Mutating a Helical Minibinder Against a Vibrionaceae LRAT Domain Protein

The starting design is an 84-residue minibinder whose two helices lie against a largely nonpolar face of an LRAT domain-containing protein from Vibrionaceae. All structures and effects described here come from computer prediction, and none has been confirmed by experiment.

Target sequence: MLRYLTLIPVINNITDSFIDNVLRPKVKPVEGSIVYCDLLLGYAEHSGIYIDNDQIVHKNRHGIIESVSSKDFIENTTAISIYVSSYKGNASGSVVSAWRAESQIGIHDEYSFYRYNCHQFCSYCISGDLDNYDISLMQLKTNSKNNIDIDDWLVWDR

Starting binder sequence: SETERKIRETQKAIRKYRRLIKQLKRDSKYYRKLLKFLKKSGAPEAEIQDTKDMIANIRVLRKALRIVIKILKKYEAAFYRQLN

A model of the two together, with the target as the first chain:
Amino acid sequence: MLRYLTLIPVINNITDSFIDNVLRPKVKPVEGSIVYCDLLLGYAEHSGIYIDNDQIVHKNRHGIIESVSSKDFIENTTAISIYVSSYKGNASGSVVSAWRAESQIGIHDEYSFYRYNCHQFCSYCISGDLDNYDISLMQLKTNSKNNIDIDDWLVWDR
Amino acid sequence: SETERKIRETQKAIRKYRRLIKQLKRDSKYYRKLLKFLKKSGAPEAEIQDTKDMIANIRVLRKALRIVIKILKKYEAAFYRQLN
């Protein structure tokens, strides 16, 4: 079905991302933090798992699991803010989630029995559930609370 | 100073959005060529419609980005006034 953009909501989304990056308090992610940014062409949001050294493991638009920098994570998006799973003003994450994410680098949809979107990949990393149906960011956020402490999503101090 | 940092971040965002507009222009040219090919080759109507929708979405996003750049230039000017 037609997925289409309308002008005013798109302007507001882009402007809010800029405002958040400039004005809001910031955190630095920890190993296994969930990170996300806004996408406008064909997708609402994009998510990944922070490892270390400015590296995010994510499932890219081609269905390949790869490690990228924070710059490359948002390069082809309107986002300038990246949001980080947080608890009581500090970034939160899971070492096990980072381990799962790293173990999947290089896996491609063409060679995989499981065809996940980016959110389902993150949900697997967090929970270990290969059969999850967390196809939306909201579902990922809900499931993540079962496995790591999250009470907010704060802006990454990059 | 904090105001100087805000100016630098605003300029950085403007540069990013100008680059994105150029990339989206190239993407639009690609999809228009693809649309022409799909119609000529008798592709399924759903595939033709998906390509049309992509072209329309790119147009909206490019227009939105141009407007956002104008808004950011106003913020930049206001921040410069704060330095004086």

The binder's first helix runs past the target's Phe18, Asn21 and Val22 toward the loop bearing Thr78 and Ile80. Its second helix covers the target's N-terminal segment, the helical residues Leu7, Val10, Ile11 and Ile14, and the loop residues Leu40 and Leu41. Each mutant is compared with the parent sequence, meaning the best binder so far.

The first mutant has arginine in place of Ile58, in the second helix, and is predicted to weaken binding. Neither side chain holds a steady contact with the target, so contacts do not explain the loss. The nearby target residue Leu41 may make a poor neighbour for a charge.

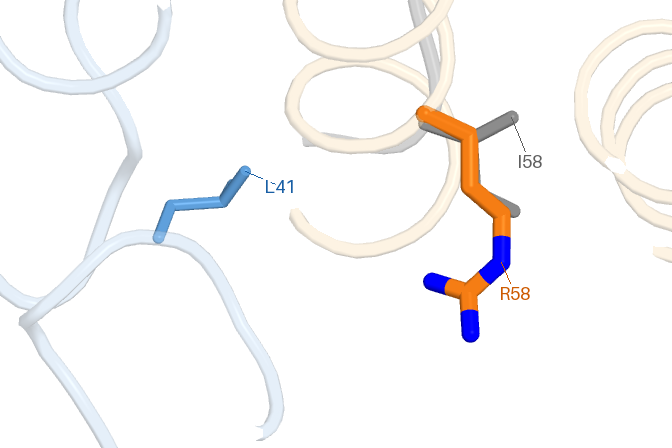
Arginine (orange) in place of Ile58 (gray), with the target's Leu41 (blue). Only one of the repeated predictions is pictured each time, with dashes for its possible hydrogen bonds; only those that persist from model to model count as bonds in the text.

Lysine in place of Gln23, in the first helix, is predicted to strengthen binding. The glutamine has no lasting partner, whereas the lysine rests against the target's Asn76. Its longer, flexible chain probably reaches this polar loop more easily. The mutant becomes the parent sequence.

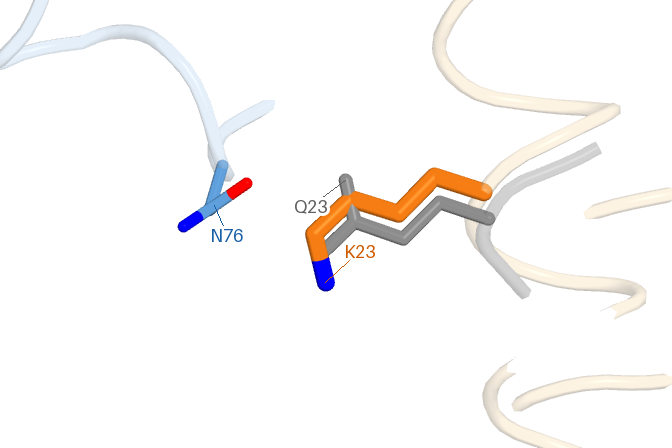
Lysine in place of Gln23, with the target's Asn76.

Leucine in place of Thr10, together with tryptophan in place of Asn57, is predicted to weaken binding greatly. In the parent sequence, Thr10 touches the target's Phe18, and Asn57 hydrogen bonds to the backbone of the target's Arg3 and Leu5. The mutant cannot be placed reliably on the target. A bulky indole is unlikely to reproduce those bonds, although either mutation could be responsible.

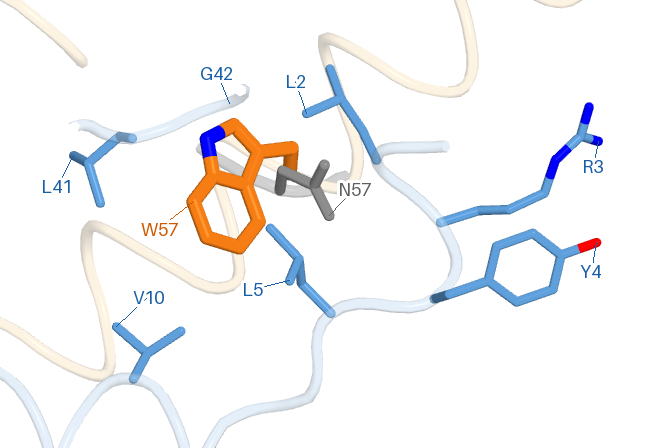
Tryptophan in place of Asn57, with target residues including Arg3, Tyr4 and Leu5.

With isoleucine in place of Ala13 and tryptophan in place of Asp27, both in the first helix, predicted binding strengthens. Ile13 keeps alanine's contacts with the target's Phe18 and Ile80 and adds Asn21. Trp27 lies across the target's Asn76, Thr77 and Thr78, where aspartate had no steady contact. The binder's Glu9 also trades a hydrogen bond to Asn21 for a salt bridge with the target's Lys26. Both larger side chains plausibly cover unused surface, but their contributions cannot be separated. Both enter the parent sequence.

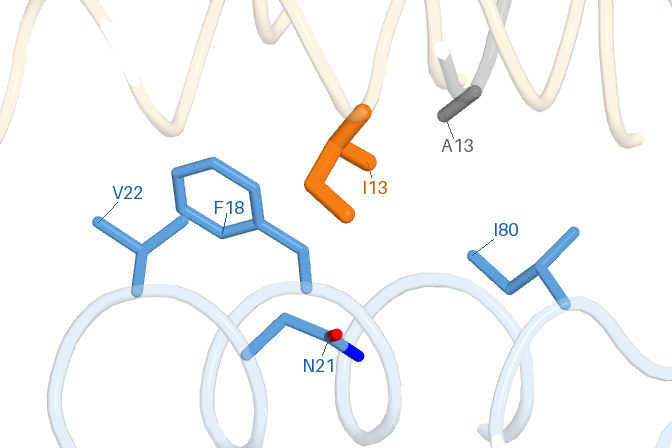
Isoleucine in place of Ala13, with the target's Phe18, Asn21, Val22 and Ile80.

Methionine in place of Gln49 leaves predicted binding essentially unchanged. The glutamine, in the second helix, hydrogen bonds to the target's Tyr4, and methionine finds no regular partner. That bond seems to be worth little, as is common where water can substitute. The parent sequence stays.

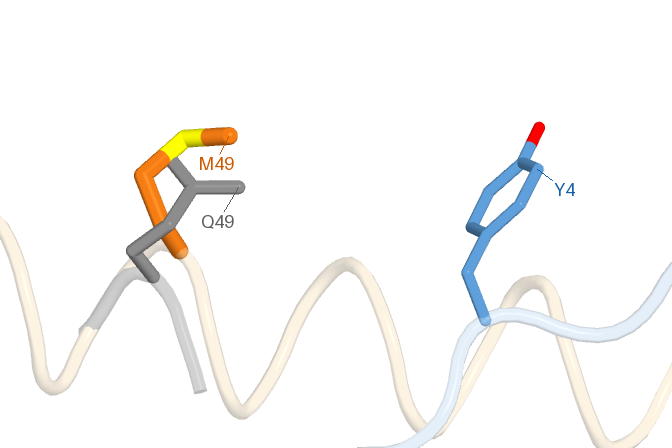
Methionine in place of Gln49, with the target's Tyr4.

A mutant with lysine in place of Met54 and leucine in place of Val60 is predicted to bind more weakly. Met54 sits against the target's Leu2, while lysine only grazes the target's Tyr43. Val60 fits against the target's Leu5, Thr6 and Leu7, and leucine shifts from Leu5 toward Val10. The binder's Ala64 also loses the target's Ile11. The new charge, the extra bulk or both may disturb the seating of the second helix.

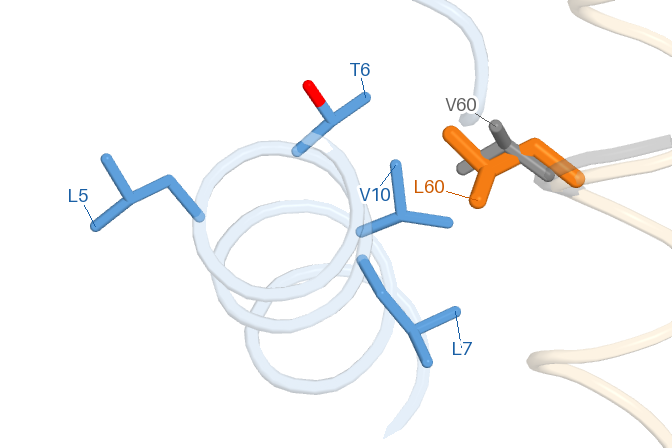
Leucine in place of Val60, with the target's Leu5, Thr6, Leu7 and Val10.

Tyrosine in place of Asp50, combined with methionine in place of Val60, is also predicted to weaken binding. Position 50 moves from the target's Met1 to Leu2, and Met60 keeps valine's partners, so no obvious missing contact accounts for the result. Both mutants that enlarge position 60 fare worse, suggesting a snug site, though each carries another mutation.

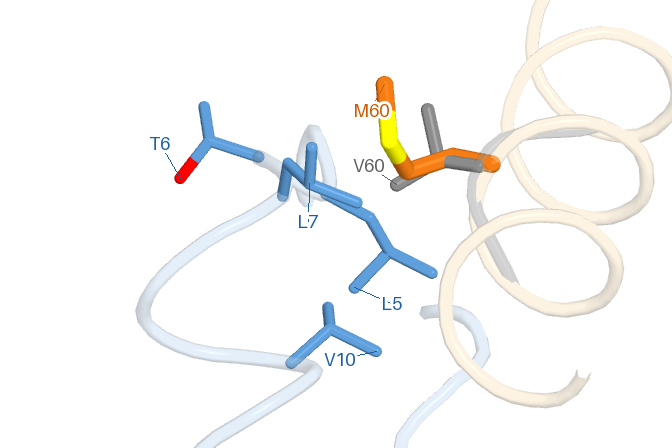
Methionine in place of Val60, with the target's Leu5, Thr6, Leu7 and Val10.

Phenylalanine in place of Asn57, on its own, weakens predicted binding. The ring turns toward the target's Leu40 and Tyr43, giving up the hydrogen bonds to the backbone of Arg3 and Leu5. The binder's Val60 and Ala64 lose contacts too. Nonpolar packing apparently cannot replace an amide that pins the target's N-terminal segment, a reading that also fits the earlier tryptophan mutant.

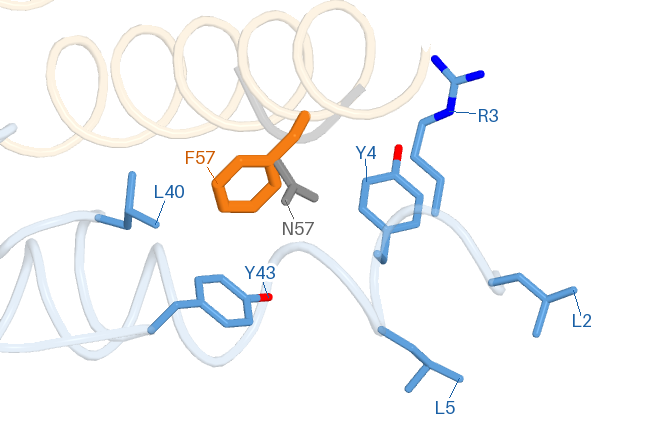
Phenylalanine in place of Asn57, with target residues including Arg3, Leu5, Leu40 and Tyr43.

Glutamate in place of Asp50 and glutamate in place of Gln82 together have no appreciable effect on predicted binding. Position 50 loses its contact with the target's Met1, and position 82, near the binder's C-terminus, has no steady partner in either form. Both seem peripheral, and neither mutation is kept.

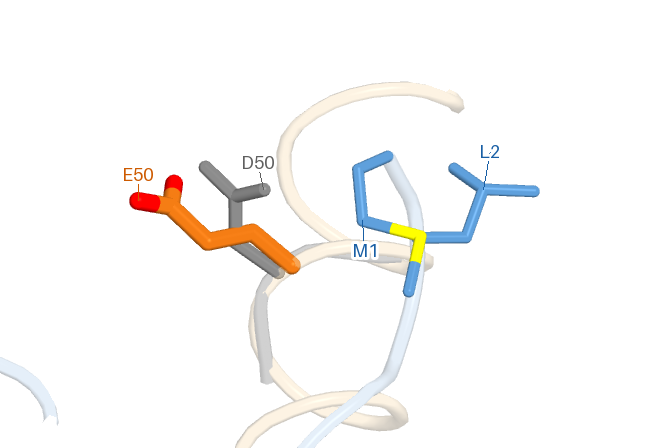
Glutamate in place of Asp50, with the target's Met1 and Leu2.

Valine in place of Leu20 and valine in place of Leu61 are jointly predicted to strengthen binding. Val20 still meets the target's Thr78. Val61 retains the target's Leu40 and Leu41 but no longer reaches Leu5 or Val10. Meanwhile the binder's Trp27 gains the target's Leu41, and its Asp53 gains Leu2. Smaller side chains may let the helices settle more comfortably. Both valines join the parent sequence.

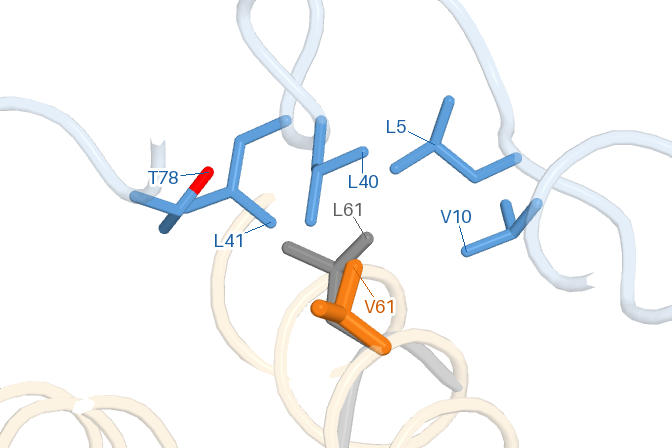
Valine in place of Leu61, with target residues including Leu5, Val10, Leu40 and Leu41.

Predicted binding holds about level with aspartate in place of Lys16 and leucine in place of Val20. Position 16 still touches the target's Ile80 despite the reversed charge, and position 20 still touches Thr78. Unless the effects cancel, both sites are tolerant, which hints that the preceding gain owes more to Val61. The parent sequence is retained.

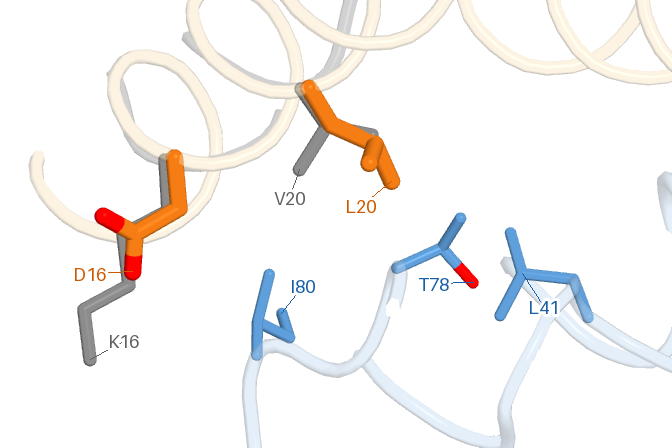
Leucine in place of Val20 and aspartate in place of Lys16, with the target's Leu41, Thr78 and Ile80.

Phenylalanine in place of Tyr17, with glutamine in place of Tyr80, makes little difference to predicted binding. Phe17 loses tyrosine's hydrogen bonds to the backbone of the target's Ile14 and Phe18 but remains against Ile14 and Ile80. The binder's position 80 makes no steady contact either way. The ring at 17 therefore seems to matter more than its hydroxyl. Neither mutation is adopted.

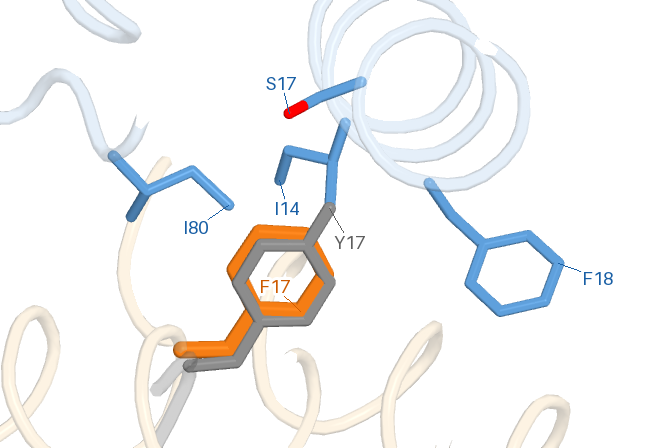
Phenylalanine in place of Tyr17, with the target's Ile14, Ser17, Phe18 and Ile80.

Isoleucine in place of Arg62 and alanine in place of Leu72, both in the second helix, strengthen predicted binding. Position 62 has no steady target contact before or after, and Ala72 touches the target's Phe18 as leucine did. Elsewhere, the binder's Tyr17 gains a hydrogen bond to the target's Ser17, and its Val20 reaches Ile80. Alanine may give Phe18 more room, although the mutation at 62 could also act indirectly. This mutant becomes the parent sequence.

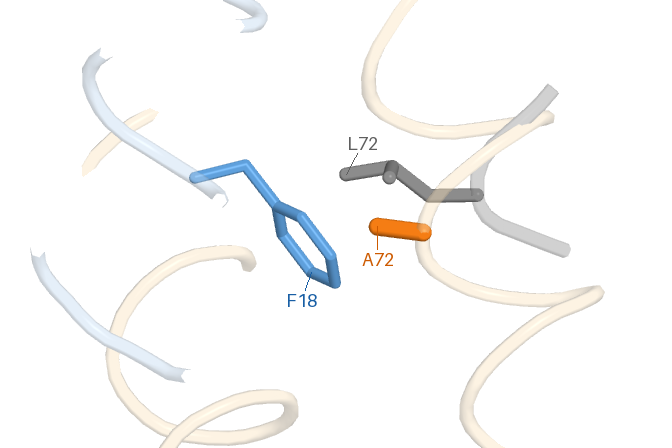
Alanine in place of Leu72, with the target's Phe18.

Asparagine in place of Tyr17, paired with leucine in place of Met54, is predicted to weaken binding. Asn17 only brushes the target's Ile14 and Ile80 and makes none of tyrosine's hydrogen bonds. Leu54 loses methionine's contacts with the target's Leu2 and Leu41, and the binder's Val20 leaves Ile80. A short polar side chain probably underfills the space the ring occupied, though either mutation may contribute.

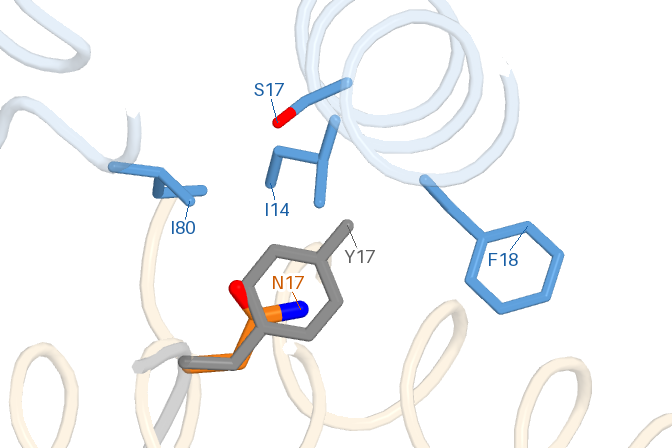
Asparagine in place of Tyr17, with the target's Ile14, Ser17, Phe18 and Ile80.

Leucine in place of Met54, this time with proline in place of Lys63, leaves predicted binding much as it was. Here Leu54 keeps the target's Leu2 and Leu41, which points to Asn17 as the likelier cause of the preceding loss. Pro63 has only slight contact with the target's Leu7, on which lysine rested. Proline usually strains a helix, but no net cost appears here. The parent sequence stands.

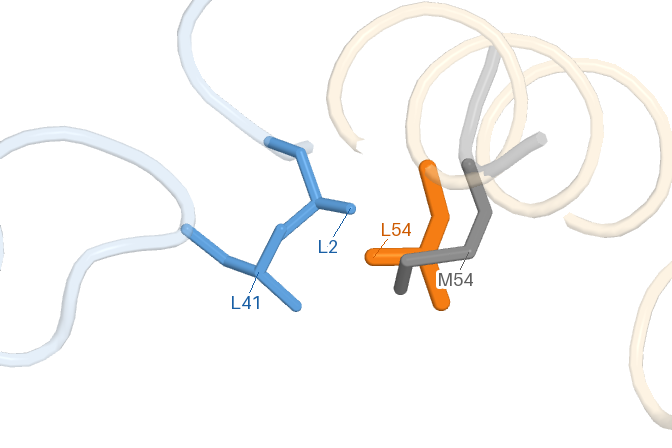
Leucine in place of Met54, with the target's Leu2 and Leu41.

The best design carries Ile13, Val20, Lys23, Trp27, Val61, Ile62 and Ala72. It is predicted to bind far better than the starting design, with a confidently modelled interface.

Final binder sequence: SETERKIRETQKIIRKYRRVIKKLKRWSKYYRKLLKFLKKSGAPEAEIQDTKDMIANIRVVIKALRIVIKIAKKYEAAFYRQLN

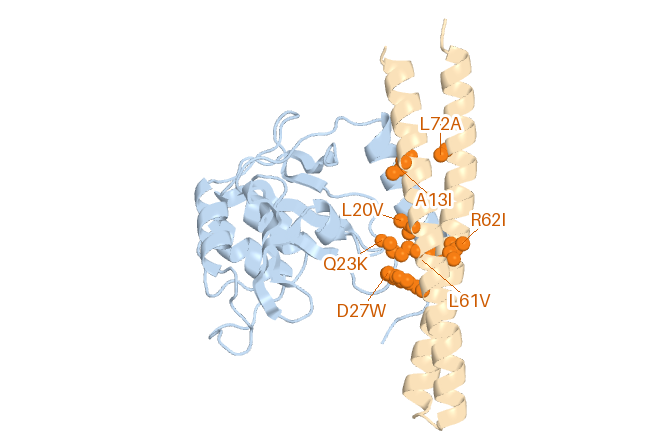
The final complex, with the target in pale blue, the binder in pale orange and the mutated side chains as orange spheres.

For this target, the predictions favor nonpolar side chains of well-matched size, supported by polar anchors. In the binder's first helix, they favor isoleucine at 13 and an aromatic ring at 17, covering the target's Ile14, Phe18 and Ile80. Lys23 and Trp27 engage the target's loop from Glu75 to Thr78, and Glu9 pairs with the target's Lys26.

In the second helix, they favor Asn57 for bonding to the target's N-terminal backbone and nonpolar residues at 54 and 58, beside the target's Leu41. Compact side chains suit 60, 61 and 72, while Ala64, Leu65, Ile67 and Val68 cover the target's hydrophobic helical face. The clearest things to avoid are an aromatic ring at 57 and arginine at 58. Paired mutations also argue, less firmly, against extra bulk at 60, lysine at 54, a short polar residue at 17 and leucine at 10.